# Designing a minibinder against a putative pre-16S rRNA nuclease

The target is the putative pre-16S rRNA nuclease of Brucella melitensis biotype 2.

Target sequence: MATAEIEEIPALLKPGQTVAGLDLGTKTIGLAVSDLGLSFAHPRPVIKRVKFTIDAQVLLKALETDKVGVIVIGLPMNMDGTAGPRVQATRAFVRTMQPLTDLPFVFWDERLSTVAAERALIGMDVSRGKRADRIDSAAAAFILQGALDRLHMMRRNDYDAG

Starting binder sequence: MMSREEIIRRIREIREKAKEIYERILELAGPESEDELEQNGYANAQMLIYLARKAMREPDLRYALRELEKQLREAEELLEEVEARR

Modelled complex:
């Protein structure tokens, strides 16, 4: 299935379906799932990567359990807007997943949201200078939350335009 | 039936509880844990801190509170599991 655009997500969801967020790393796949109201991202345990065929089956089973209807995946653009090797790896991952599932994928550029700045402030607030060094399992939730926030903004603009 | 002020007060309480959970996991596991349970505990607490702040700006505060209460319960259960393994 071809990739979809973020504004298409409401039309692609069936009643009772959720949205997933993915963060593709070299050693892990971060996973999060939305509530039914599409308001809040909830982290799920990370998937440790072994090889694609195993990883794909573990991922697809987790998505089925949470009744996911659309997959949002983070697109790790460089801060200057250029696409690096991780972007190419992300696009390749999606291409290899597409024959295995009917679920549409949506790329999300997390530079488009304020979630990263808020995440940094939380780290400063809770640790008094000592923080968990990396929370890879949270990254997918922040990716998904950025996309959910964008969907809510688009819904408000449509309502106000009427 | 809770008033809007009571809901906001509870949301702030949830945020403070999430901070305590995060700090407790940090004390027990340290900042460089690679354990999946400990990582999931950190992720749930960190995300809940963020979501509690965001939820105060949501138009449906009652719905937001219900979702936050579910996430707090999960964060508390993860902390209990981390504590039990130590």
């Amino acid at each position: 299935m071809a990739t979809a655009e973020i504004e298409e997500i409401p039309a692609l969801l069936k009643p009772g379906q959720t949205v997933a967020g993915l963060d593709l790393g070299t050693k892990t796949i971060g996973l999060a799932v939305s509530d039914l109201g599409l308001s809040f991202a909830h982290p799920r345990p990370v998937i440790k990567r072994v090889k694609f065929t195993i990883d794909a089956q573990v991922l697809l089973k987790a998505l089925e359990t949470d009744k996911v209807g659309v997959i949002v995946i983070g697109l790790p653009m460089n801060m200057d807007g250029t696409a690096g090797p991780r972007v190419q790896a992300t696009r390749a991952f999606v291409r290899t997943m597409q024959p295995l599932t009917d679920l549409p994928f949506v790329f999300w550029d997390e530079r488009l949201s304020t979630v990263a700045a808020e995440r940094a402030l939380i780290g400063m607030d809770v640790s008094r200078g000592k923080r968990a060094d990396r929370i890879d399992s949270a990254a997918a939730a922040f990716i998904l939350q950025g996309a959910l926030d964008r969907l809510h903004m688009m819904r408000r603009n449509d309502y106000d335009a009427g | 039936m809770m008033s809007r002020e009571e809901i906001i007060r509870r949301i702030r309480e949830i945020r403070e509880k999430a901070k305590e959970i995060y700090e407790r996991i940090l004390e027990l596991a340290g900042p460089e844990s690679e354990d999946e349970l400990e990582q999931n505990g950190y992720a749930n607490a960190q995300m809940l801190i963020y979501l509690a702040r965001k939820a105060m700006r949501e138009p449906d505060l009652r719905y937001a509170l219900r979702e936050l209460e579910k996430q707090l319960r999960e964060a508390e259960e993860l902390l209990e599991e981390v504590e039990a393994r130590r």

All structures and binding effects described here are computed predictions, not measurements.

## Contacts across the binder's three helices

The first variant changes tyrosine 22 to tryptophan, tyrosine 50 to asparagine, glutamine 71 to threonine and glutamate 74 to tyrosine. It scores below its parent, the starting design. Binder Tyr50 lies against target Glu118, Ile122, Phe142 and Gln145, a surface the shorter Asn50 hardly reaches. Thr71 keeps a hydrogen bond to target His42, Tyr74 loses one, and Trp22 still meets target Val126. Lost packing at position 50 is a plausible cause, though it is not isolated.

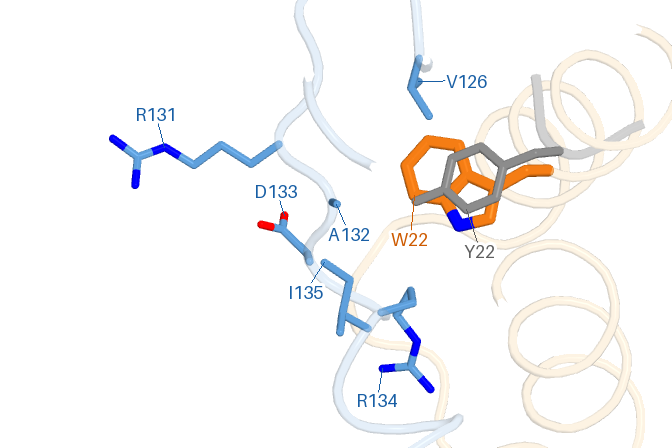
Tyrosine 22 to tryptophan, with the old side chain gray, the new one orange and target residues, including Val126 and Ala132, blue. These views use one predicted model apiece and draw its polar contacts as dashes; a bond that most other predictions lack is treated as absent in the text.

The next changes are arginine 15 to leucine, methionine 47 to isoleucine, glutamate 58 to serine and glutamate 67 to glutamine. The predicted effect is strongly negative. Leu15 gives up a salt bridge to target Asp125 and Ser58 loses contact with target Phe40, while Gln67 gains a hydrogen bond to target His42. Ile47 keeps methionine's neighbors, though its branched shape may fit them less well.

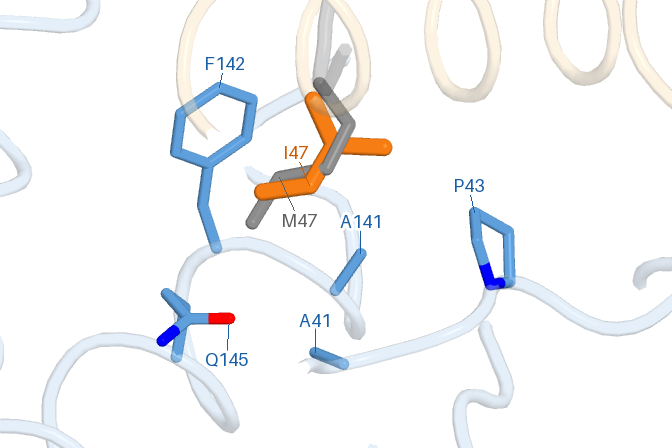
Methionine 47 to isoleucine among target Pro43, Ala141, Phe142 and Gln145.

Changing glutamine 39 to isoleucine and glutamine 71 to arginine is predicted to be neutral, and the parent stays. Position 39 trades a hydrogen bond to the backbone of target Arg134 for packing against target Val46 and Ser137. Arg71, like glutamine, rests on target His42 and hydrogen bonds to it, so gains and losses may roughly balance.

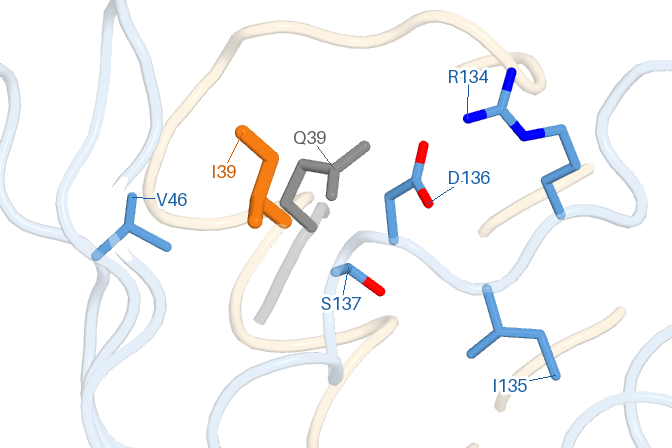
Glutamine 39 to isoleucine near target Val46, Arg134 and Ser137.

A variant pairing tyrosine 42 to phenylalanine with glutamate 67 to phenylalanine scores far below the parent. In the parent, Tyr42 contacts target Ala132 and Ile135, and Glu67 contacts target Asp35 and Phe40. The variant cannot be placed reliably on the target, so its contacts offer no explanation.

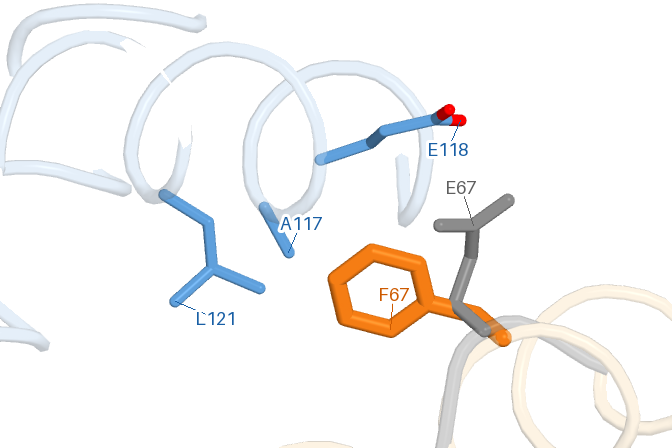
Glutamate 67 to phenylalanine, with the old binder laid onto the new pose and target Ala117, Glu118 and Leu121 drawn.

## Around target His42 and Arg119

For isoleucine 11 to methionine with glutamine 71 to methionine, the predicted effect is positive, and this variant becomes the parent. Binder position 11, in helix 1, has no persistent target contact before or after. Met71 stays against target His42 without glutamine's hydrogen bond. A flexible nonpolar chain may suit that ring, or Met11 may help the binder's own fold; the contacts do not settle it.

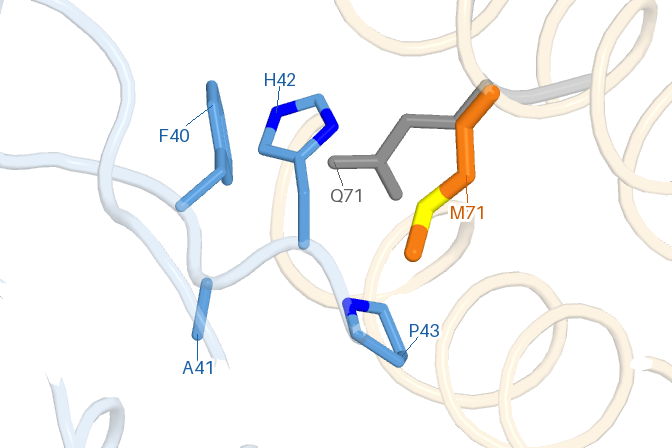
Glutamine 71 to methionine beside target Phe40, His42 and Pro43.

Glutamine 46 to glutamate, together with methionine 71 to arginine, is predicted to be slightly beneficial, and both changes are carried forward. In binder helix 2, Gln46 touches target Ile122 and Phe142. Glu46 keeps the latter contact and forms a salt bridge with target Arg119, while Arg71 restores a hydrogen bond to target His42. The gain may be small because Glu46 also approaches the negative target Asp136, and binder Arg15 loses its salt bridge.

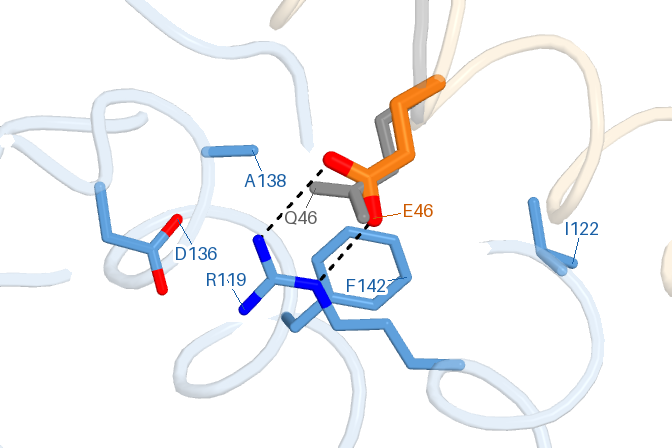
Glutamine 46 to glutamate near target Arg119, Asp136 and Phe142.

## The surfaces at target Phe40 and Val126

Next come tyrosine 22 to phenylalanine and glutamate 67 to phenylalanine, with a strongly negative predicted effect. Phe22 remains on target Val126 and adds target Arg128. Phe67 lies against target Asp35 and Phe40, removing a close pairing of negative charges. Binder Gln39 loses its contacts with target Ile135 and Ser137, but the local chemistry looks reasonable and does not explain so large a drop.

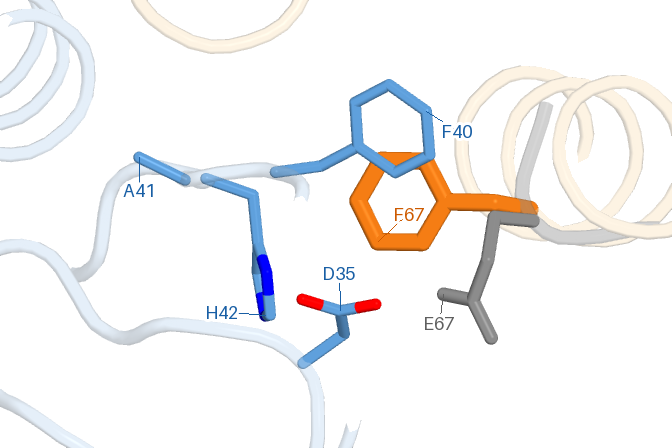
Glutamate 67 to phenylalanine beside target Asp35, Phe40 and His42.

When tyrosine 22 to phenylalanine is instead combined with arginine 62 to glutamate, the variant scores level with the parent and is not kept. Either ring at position 22 meets target Val126, and neither residue at position 62 holds a target contact. The tyrosine hydroxyl thus seems dispensable, which casts suspicion on Phe67 in the preceding combination.

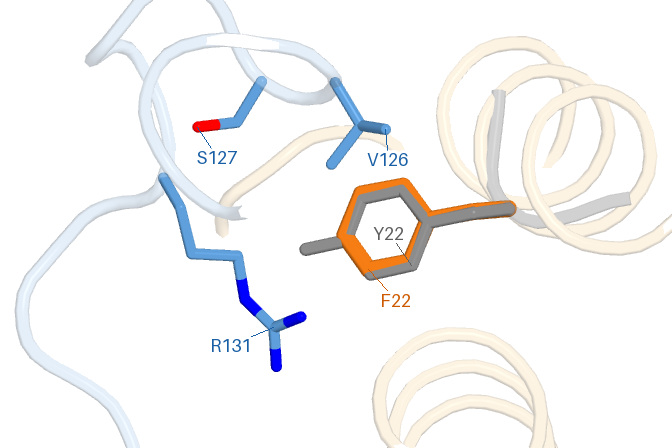
Tyrosine 22 to phenylalanine near target Val126, Ser127 and Arg131.

## Along binder helix 2 and its neighbors

Asparagine 40 to phenylalanine with arginine 71 to leucine is predicted to be neutral, leaving the parent in place. Binder Asn40 only grazes target Pro43, Arg44 and Pro45, whereas Phe40 packs against them. Leu71 retains contact with target His42 but cannot hydrogen bond through its side chain. The changes may offset each other, or both may matter little.

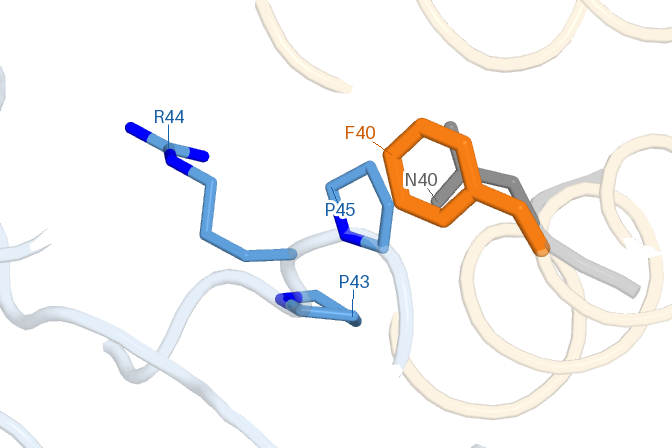
Asparagine 40 to phenylalanine beside target Pro43, Arg44 and Pro45.

Another variant changes leucine 26 to isoleucine, glutamate 46 to glutamine, arginine 71 to glutamine and glutamate 77 to lysine. It is predicted to be deleterious. Gln46 touches target Ile122 but loses target Phe142 and the salt bridge to target Arg119. Gln71 preserves arginine's contacts, position 26 stays marginal, and position 77 stays off the interface. This is consistent with a useful charge at position 46, although binder Lys19 also loses its salt bridge to target Asp125.

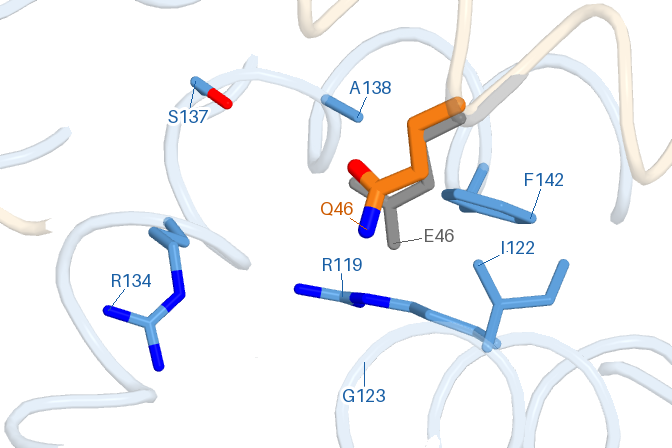
Glutamate 46 to glutamine near target Arg119, Ile122 and Phe142.

With proline 31 to lysine and glutamine 39 to methionine, the predicted effect is negligible, and neither is kept. Lys31, in a binder loop, makes fuller contact with target Arg131 than proline does. Met39 reproduces glutamine's packing against target Ile135 and its hydrogen bond to target Ser137. That bond uses the binder's backbone, so it needs no polar side chain.

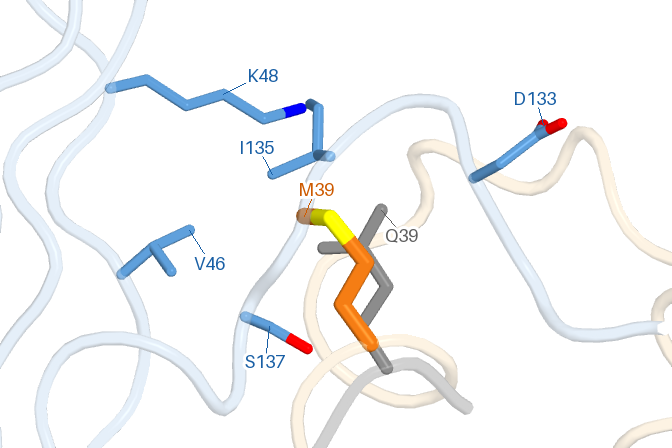
Glutamine 39 to methionine near target Val46, Ile135 and Ser137.

Glutamine 39 to methionine plus lysine 54 to tyrosine scores below the parent. Binder Lys54 lies along target Gln145 and forms a salt bridge with target Asp149. Tyr54 reaches target Phe40 but offers the aspartate an uncharged hydrogen bond. Since Met39 is tolerated in the preceding variant, the lost charge pair is the likelier cause.

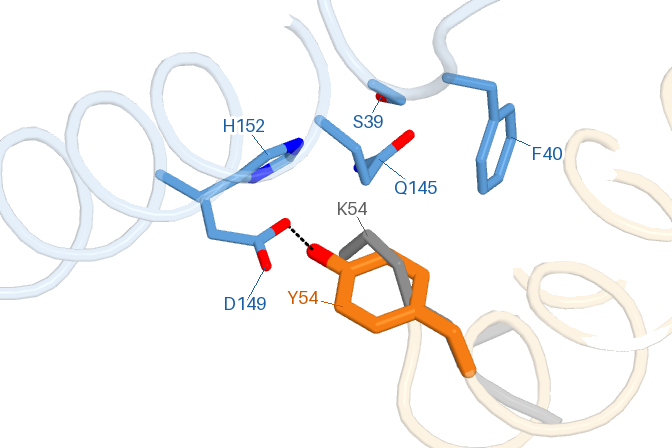
Lysine 54 to tyrosine among target Phe40, Gln145 and Asp149.

## From target Asp35 to Lys48, and the adjoining helices

A variant combines tyrosine 22 to phenylalanine, glutamine 39 to isoleucine, glutamate 67 to phenylalanine and lysine 70 to arginine. It scores above the parent and replaces it. Ile39 shifts its packing from target Ile135 to target Val46 and Ser137, while nearby binder Glu34 gains a salt bridge to target Lys27 and a backbone hydrogen bond to target Lys48. Phe67 spans target Asp35, Phe40 and His42 without glutamate's repulsion. Phe22 stays on target Val126, and position 70 has no lasting contact.

The same two phenylalanines alone are predicted to be strongly deleterious on the same parent. Ile39, Arg70 or both therefore make the difference, perhaps by altering how the binder sits.

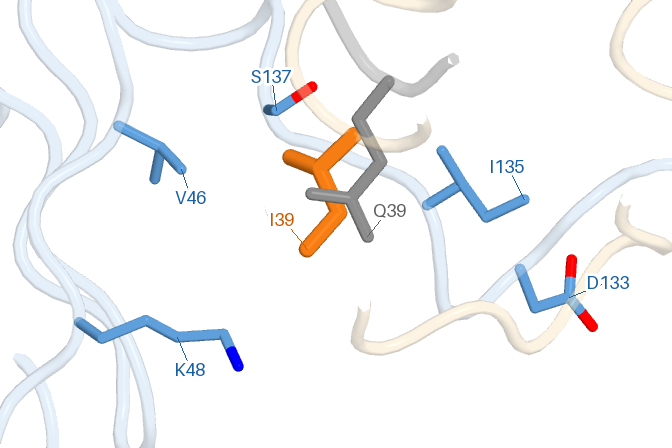
Glutamine 39 to isoleucine near target Val46, Lys48 and Ser137.

Changing methionine 11 to isoleucine, phenylalanine 22 to tyrosine, phenylalanine 67 to glutamate and arginine 71 to glutamine has a negative predicted effect. Glu67 loses the ring's contact with target His42 and again puts a negative charge beside target Asp35. This may outweigh new hydrogen bonds from Tyr22 to target Arg134 and from Gln71 to target His42. Position 11 remains off the interface, but could also contribute.

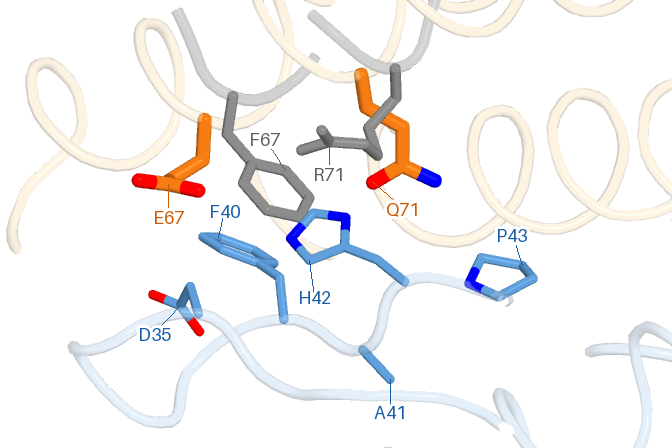
Phenylalanine 67 to glutamate and arginine 71 to glutamine beside target Asp35, Phe40 and His42.

Proline 31 to aspartate, isoleucine 39 to asparagine, tyrosine 50 to methionine and alanine 64 to isoleucine are together predicted to be strongly deleterious. No dependable binding arrangement emerges, so only the parent's contacts offer clues. There, Pro31 skims target Arg134, Ile39 meets target Val46, Tyr50 covers a broad helical surface, and Ala64 sits against target Phe40. Lost packing or crowding at position 64 could be responsible.

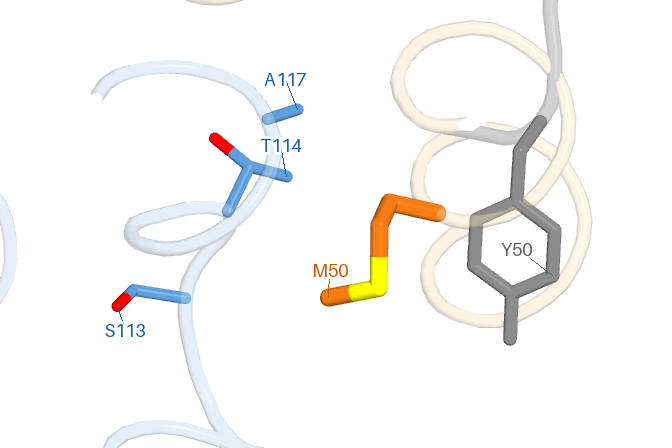
Tyrosine 50 to methionine, with the old binder laid onto the new pose and target Ser113, Thr114 and Ala117 drawn.

## The interface as a whole

The best design differs from the start by Met11, Phe22, Ile39, Glu46, Phe67, Arg70 and Arg71. It scores far above the starting binder, and its interface is predicted with confidence.

Final binder sequence: MMSREEIIRRMREIREKAKEIFERILELAGPESEDELEINGYANAEMLIYLARKAMREPDLRYALRFLERRLREAEELLEEVEARR

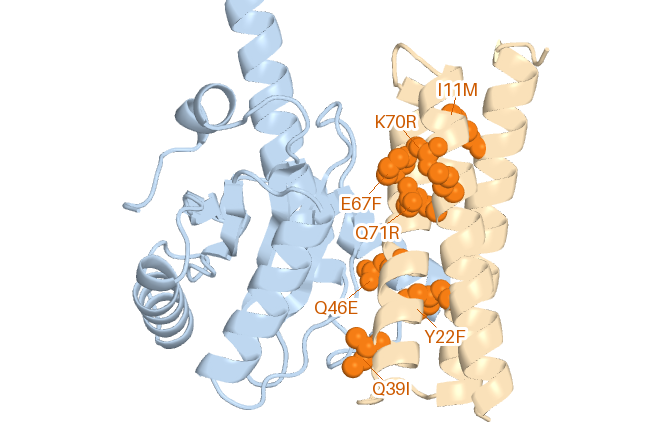
The final complex, with the target pale blue, the binder pale orange and side chains that differ from the start as orange spheres.

The predictions favor an interface carried by binder helix 2. Small Ala43, flexible Met47 and aromatic Tyr50 cover the surface around target Pro43, Ile122 and Phe142. Complementary charges flank them: binder Glu46 with target Arg119, binder Lys54 with target Asp149 and, from helix 1, Lys19 with target Asp125.

On helix 3, they favor Phe67 against target Phe40 and His42, but only in the variant that also brings Ile39 and Arg70. Binder position 71 accepts several long side chains, and position 22 accepts tyrosine or phenylalanine.

Although these lessons come from combined changes, the predictions argue against replacing Tyr50 with a smaller side chain, removing the charges at positions 46 and 54, or introducing branched residues at positions 47 and 64.